# Side-chain preferences of a minibinder against a DUF177 domain-containing protein

The target was a DUF177 domain-containing protein from Ignavibacteriota, and the sequence used may represent a single domain. Its binding site comprised a helix bearing both acidic and hydrophobic side chains, the neighboring strands, an acidic loop and a largely nonpolar loop following the helix.

Target sequence: MAIKFNIGTLNEGSQTLELISDEKELGIGEGFLKEPLAISLELFKTTHQLDLKANINGTIFLECDRCLEKFEKKFNTSFQLIFVQQTHREEAFSEEEIRTYSPHMKSVDITTDIKEAVILTVPMKKLPDEKPDGSCSWCGRTKDFWKDILVEKSDDDD

Starting minibinder, 76 residues: GRFLSVEEVQAIFREKGGKASIREKRRILRLYRLALRREYGDRMSESEFNRAMDRVVEAIRNGDANALDAIVREYQ

Structure prediction before any mutation:
């Protein structure tokens, strides 16, 4: 089921919507999310415009680039969309994501926007946080552990 | 107004590379989607467009300008 709402039925002024969405609804792959996303939408509607601020909280599964074990990573991300009625003069080059809608307002679908916001939070380096002593907060291995593995692989014939 | 081509968006991304913030990546992604739809939309089914955009998102996430450039070659 897509994440849709009808702009035309929204009351003017401020409102907040709380949503839950799972990986199937988002199309982001099985086993990617530990649990459905928690999504908070802050909406501000005027006669000709809707401001939408999305705040997304979730937990993703990642494979550690160092030890290859699966670990969990909590994330928070946000974005803003602006829907304007009938007129769009900054569509292609605006830093704000401005969209248009018709005067007889149809539903808007933000499923893809949420999916992409989540995917873009995945770091290039997939490593759990380190404890203050430099050990991995997930598996507990230290930098010395990895050094010892490299030494054991060398051909030490002395 | 002004519309950026796919090539122009690719160039913007190459300049930023892996240094792009999440906000900058979102902007580049939006610009790319608009440009891809305009220039290649007639050469793609909707499912092909969506699959291409999934690859675009992954290239942008990774800061991989070569991967981003390669996506449109199969539709040229």

All structures and binding outcomes described here were computed, not measured.

The starting binder engaged the target mainly through two helices. On helix 2, K25, R26, L29 and R30 lay against target L120, F79, E116 and E97, respectively, while R33 formed a salt bridge with target E116. On helix 3, D54, V57 and R61 met the target helix and the loop beyond it. A script introduced each variant's mutations into the best design so far, and they were retained only if the prediction improved.

## 1. D54E

The D54E mutation left predicted affinity about the same and was not retained. On binder helix 3, D54 had formed a salt bridge with target K115, whereas the longer glutamate only grazed that lysine. Losing the pairing at no evident cost suggested that it contributed little.

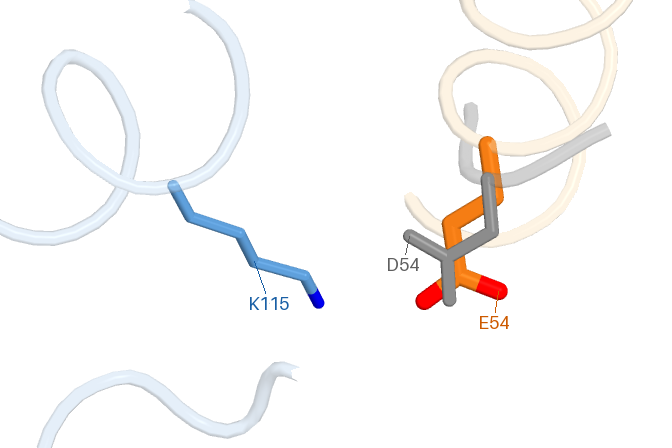
D54E beside target K115, with the old side chain in gray, the new one in orange and the target residue in blue. These views use one predicted model apiece and draw its polar contacts as dashes; the discussion ignores those that don't recur across predictions.

## 2. R61F

R61F was predicted to diminish binding sharply. The arginine, on binder helix 3, had rested against target I119 and V122, near the like-charged target K126. Phenylalanine might seem suited to these nonpolar neighbors, yet the variant could not be placed reliably on the target. A rigid ring may have been a poor substitute for a long, flexible chain with a polar tip.

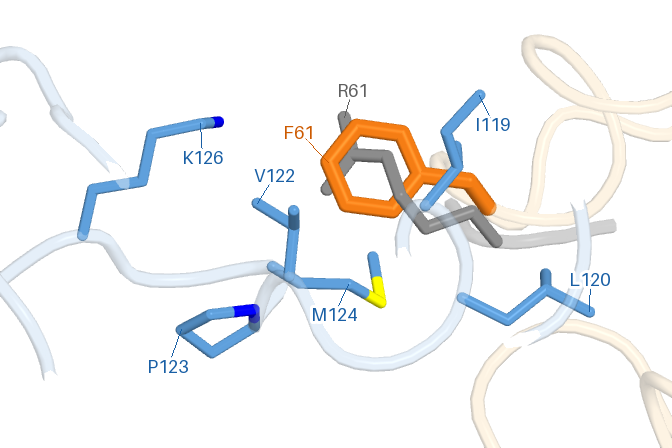
R61F among target I119, V122, P123 and K126.

## 3. R26Q

With R26Q, the modelled interface improved, and the variant became the best design so far. The arginine on binder helix 2 had lain against target F79. Glutamine instead formed a hydrogen bond to the backbone of target S78 and packed against target L120, linking a strand to the helix of the site. The shorter, neutral amide probably suited this position because it could satisfy a backbone polar group while staying close to the leucine.

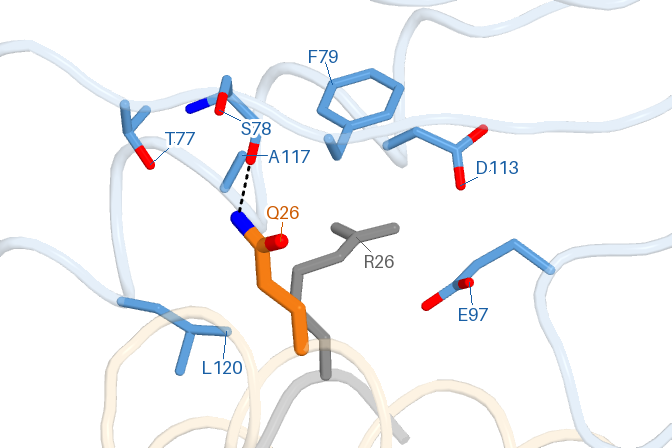
R26Q with target S78, F79 and L120.

## 4. R30E

Predicted affinity fell steeply with R30E. On binder helix 2, R30 sat close to target R99, so reversing its charge could in principle have replaced repulsion with attraction. However, no dependable binding arrangement emerged. The nearby target loop carried E95, E96 and E97, and their combined negative charge may have mattered more to an incoming glutamate than the single arginine did.

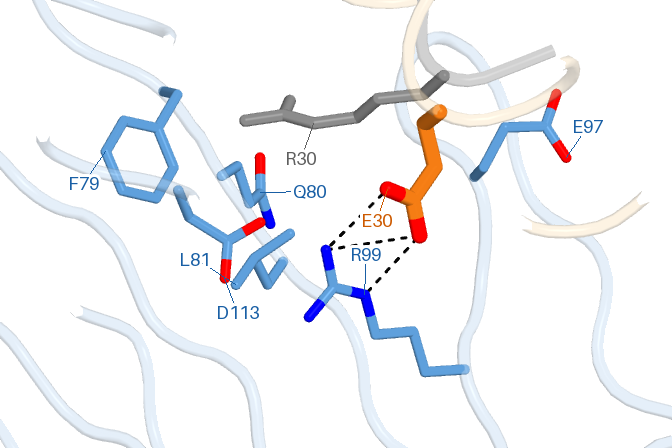
R30E near target F79, Q80, E97 and R99.

## 5. V57L

V57L made no appreciable difference to predicted binding and was set aside. The valine on binder helix 3 already touched target E116 and I119. Leucine preserved both contacts and extended to target L120, so the larger hydrophobic side chain was accommodated, but its added reach brought no clear benefit in this background.

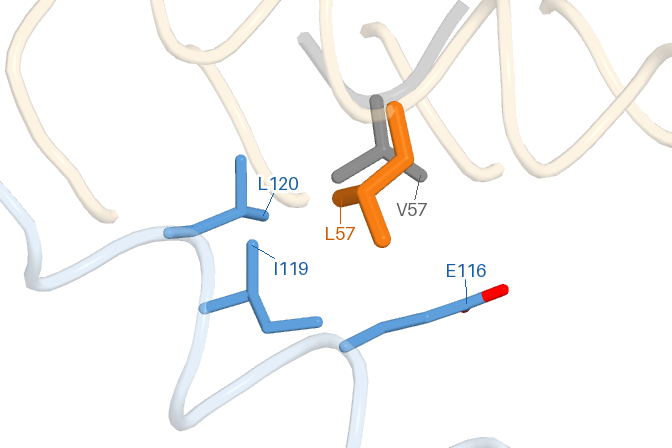
V57L facing target E116, I119 and L120.

## 6. Q26R/R27W/R38K

The combination Q26R/R27W/R38K was disfavored by the calculation. All three mutations lay on binder helix 2. Restoring R26 exchanged the hydrogen bond to target S78 and the contact with L120 for packing against target F79 and E97. Binder W27 gave up a salt bridge with target E96, instead lying against target F93 and E95 and hydrogen bonding to the S94 backbone. Position 38 had no persistent target contact with either side chain. The new interactions apparently did not repay those lost, although no single mutation could be blamed.

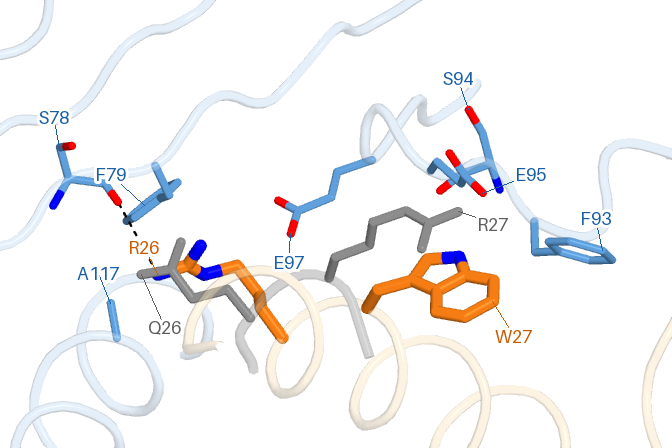
Q26R and R27W with target S78, F79, F93, S94, E95 and E97.

## 7. R27K/L31N/N62H

Under R27K/L31N/N62H, the modelled interface deteriorated. Lysine preserved the positive charge at binder position 27, but it leaned against target E95 rather than pairing with E96. Binder position 31 had no lasting target contact before or after, and position 62 continued merely to brush target M124. Binder Q26 also lost its packing against target L120. Either loss could have contributed, and the simultaneous mutations left the cause unresolved.

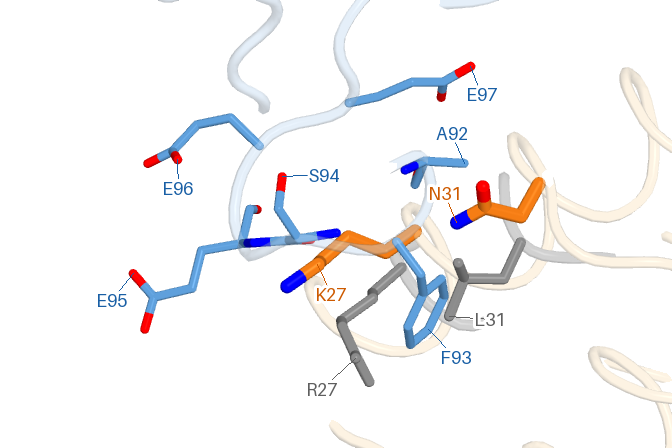
R27K and L31N beside the target segment from A92 to E97.

## 8. R27L

R27L lowered predicted affinity. Leucine still touched target E96 but could not form the salt bridge that arginine had made. Meanwhile, binder R30 gained a hydrogen bond to the backbone of target Q80 and moved away from target R99, without rescuing the variant. This single mutation supported the inference that the acidic loop was better served by a charged partner at position 27 than by nonpolar contact.

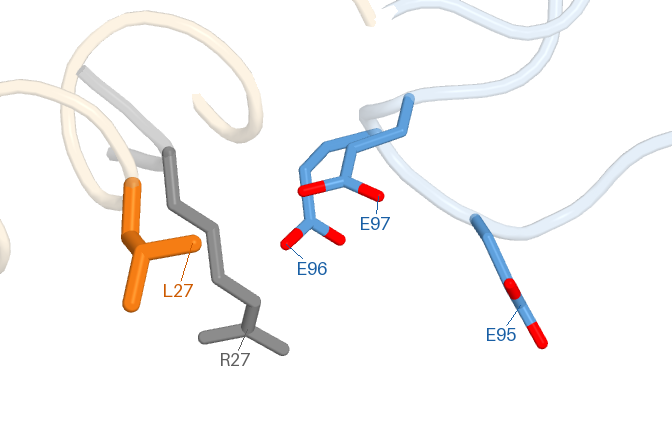
R27L with target E95, E96 and E97.

## 9. R2Y

The R2Y mutation was predicted to diminish binding. Neither side chain at this binder loop position held a stable contact with the target, and the differences appeared elsewhere. Binder Q26 gained a hydrogen bond to target T77, while binder R33 paired with target E97 and replaced binder R30 as the neighbor of target R99. The salt bridge between binder R27 and target E96 disappeared. That loss may have mattered, but the contacts did not explain how the tyrosine produced it.

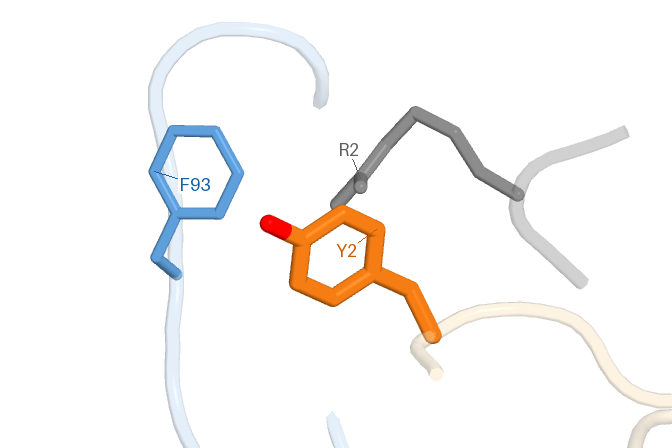
R2Y and target F93, with the old binder superimposed on the new pose.

## 10. F3N/Q26K/R30M

With F3N/Q26K/R30M, predicted affinity held roughly level, and the best design so far was unchanged. Binder N3 lost the faint contact that phenylalanine had made with target S94. Binder K26 kept the hydrogen bond to the target S78 backbone and added one to T77, but no longer packed against L120. Methionine at binder position 30 lay against target E96 and E97.

Binder R27 lost its salt bridge with target E96, while binder R33 gained one with target E97 and approached R99. Gains and losses may have cancelled, and in this combination neither R30 nor the R27 salt bridge was indispensable.

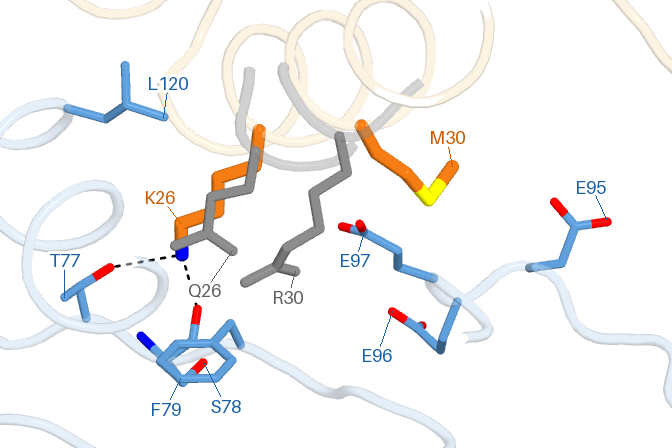
R30M and Q26K with target T77, S78, E96, E97 and L120.

## 11. R2V/F3I/I22Y

R2V/F3I/I22Y was strongly disfavored by the calculation, which yielded no trustworthy complex. The binder loop residues R2 and F3 had made little or no target contact, whereas I22 on helix 2 had packed against target T121. A bulky tyrosine could have crowded that end of the target helix, but its effect could not be separated from those of the loop mutations.

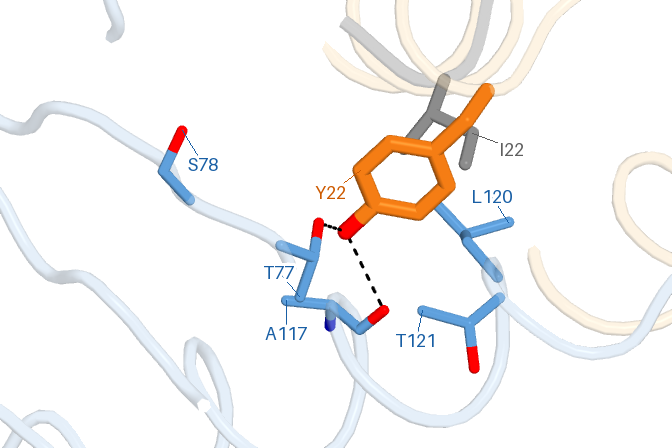
I22Y near target T77, S78, L120 and T121.

## 12. Q26H/L29R/R30I

After Q26H/L29R/R30I, the modelled interface deteriorated markedly. Binder H26 formed a hydrogen bond to target T77 and touched A117 and L120, but lacked the bond to the S78 backbone. Binder R29 kept leucine's contact with target E116, adding a salt bridge to it and packing against L120. Binder I30 rested on target E97.

The binder also shifted on the target, bringing its V57 and I60 against target L120, and its R27 no longer paired with target E96. The plausible new contacts may therefore have come at the expense of the overall fit, though the responsible mutation was not isolated.

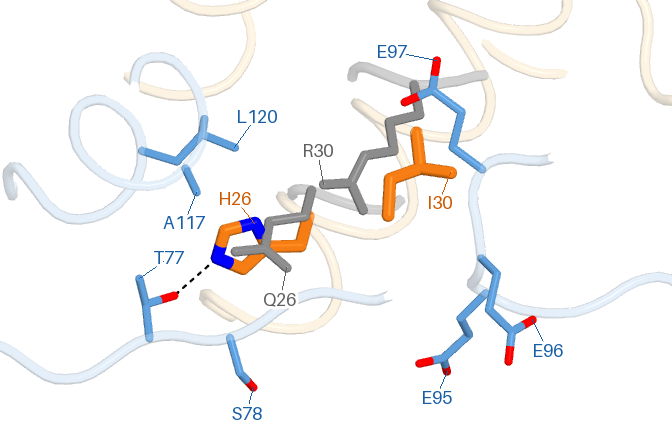
R30I and Q26H with target T77, S78, E97, A117 and L120.

## 13. R30L

R30L caused a large fall in predicted affinity. Leucine removed the positive charge that binder position 30 had placed near target R99, and it packed against target E96 and E97. Binder R33, however, now lay near R99, so a like-charge encounter persisted. Arginine may have complemented the acidic loop better than a branched hydrocarbon could. Because methionine had been tolerated alongside other mutations in variant 10, shape or context probably mattered as well as charge.

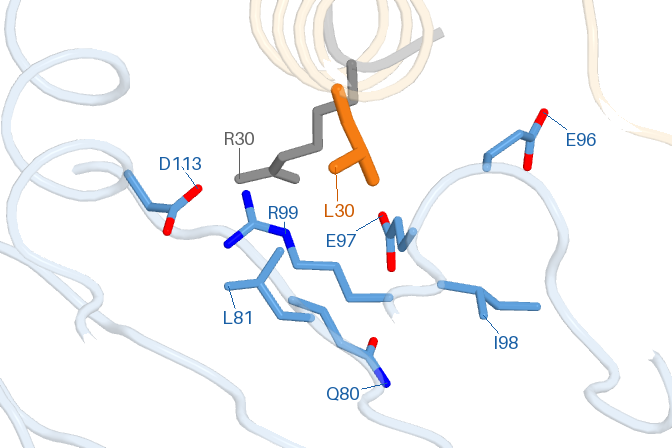
R30L among target Q80, E96, E97 and R99.

## 14. R61F

Introduced into the design carrying Q26, R61F was again predicted to diminish binding greatly. In this background, binder R61 had both packed against target I119 and V122 and formed hydrogen bonds to the backbone of target V122 and P123. A phenylalanine side chain cannot make those bonds, which may help explain why the binder once more had no reliable placement.

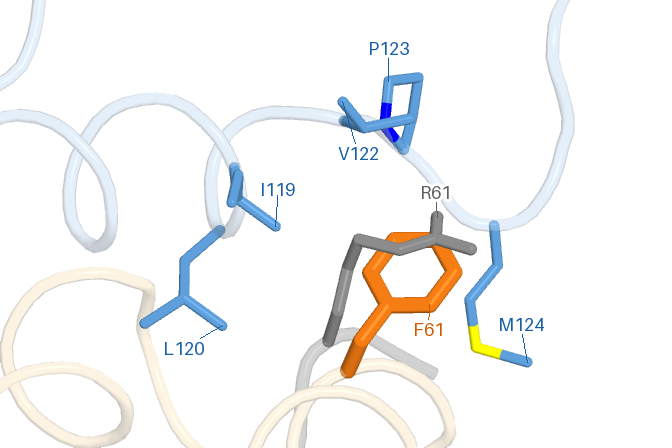
R61F beside target I119, V122, P123 and M124.

## 15. F3L/L29I/R33L

The calculation heavily disfavored F3L/L29I/R33L and left the binder's position uncertain. Previously, binder L29 had lain against target E116 and binder R33 had formed a salt bridge with it, while binder F3 only skimmed target S94. Removing the charged partner of E116 was a plausible cause, although the β-branched isoleucine or the loop mutation could also have contributed.

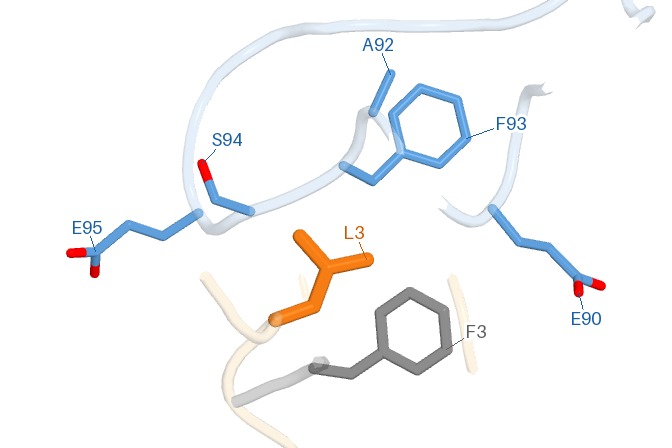
F3L with target A92, F93 and S94.

## 16. N62L

N62L was predicted to boost binding and was carried forward with R26Q. On binder helix 3, both asparagine and leucine made only glancing contact with target M124, so the contacts did not account for the gain. Leucine may have been a more compatible neighbor for the nonpolar methionine, or its greater helical propensity may have steadied the helix beside binder R61.

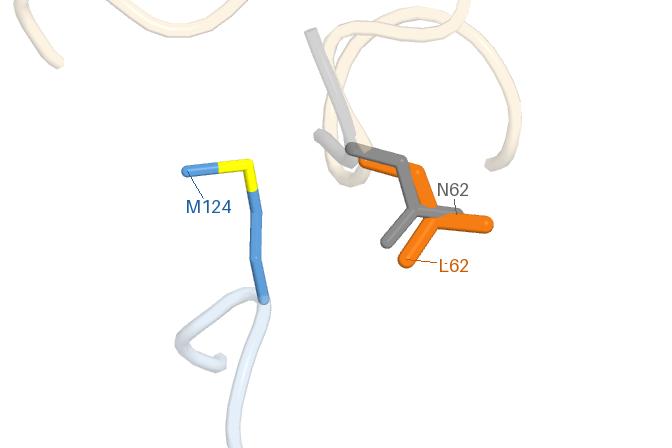
N62L next to target M124.

## 17. L4T/R23K/V57L

Predicted affinity rose with L4T/R23K/V57L, and all three mutations were retained. Binder positions 4, in a loop, and 23, on helix 2, had no sustained target contact before or after. Binder L57 again reached target L120 in addition to E116 and I119. Elsewhere, binder I22 settled against target T121, binder R30 formed a hydrogen bond to the target Q80 backbone, and binder F3 lost contact with target A92. Since V57L alone had been neutral in an earlier background, the gain could be credited only to the combination.

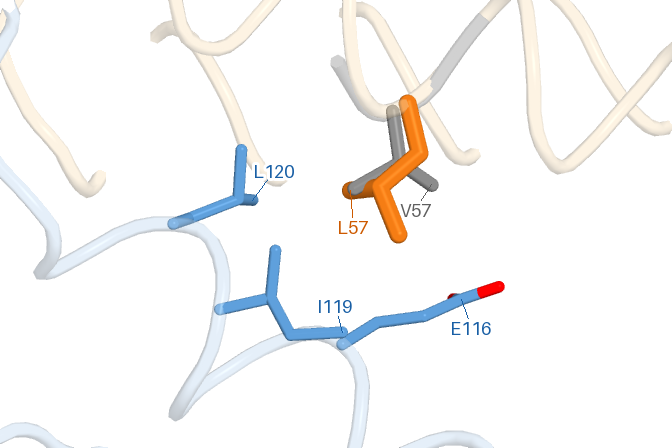
V57L with target E116, I119 and L120.

## The resulting design and the preferences of the site

The best design overall carried L4T/R23K/R26Q/V57L/N62L. Its interface was modelled with confidence, and its predicted binding was far better than that of the starting design.

Final sequence: GRFTSVEEVQAIFREKGGKASIKEKQRILRLYRLALRREYGDRMSESEFNRAMDRVLEAIRLGDANALDAIVREYQ

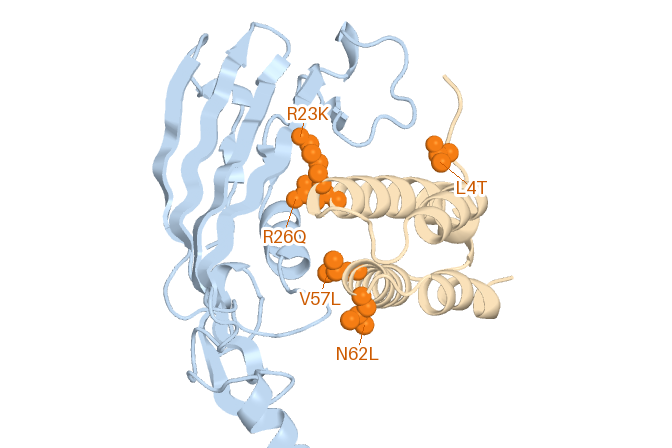
The whole final complex, with the target in pale blue, the binder in pale orange and the side chains that differ from the start as orange spheres.

The predictions favored a binder that combined aliphatic packing on the target helix with hydrogen bonds to the backbone on either side. On binder helix 2, glutamine was preferred to arginine at position 26, where it bonded to target S78 and touched L120. Arginine was favored at position 27, pairing with target E96, and at position 30, where it ultimately bonded to the target Q80 backbone despite the nearby R99. Binder I22 and K25 covered target T121 and L120, binder L29 and R33 engaged target E116, and binder L31 and L34 lay against the acidic loop, although none of these was tested alone.

On binder helix 3, the predictions favored arginine at position 61, with its packing and its hydrogen bonds to the backbone of target V122 and P123, and leucine at position 62. Position 57 accepted valine or leucine, and position 54 either acidic residue.

The single mutations to avoid, according to the calculations, were phenylalanine at binder position 61, glutamate or leucine at 30 and, less severely, leucine at 27 and tyrosine at 2. In particular, a positive target residue nearby was not sufficient reason to replace a binder arginine, whose side chain could also pack against nonpolar groups and bond to the backbone.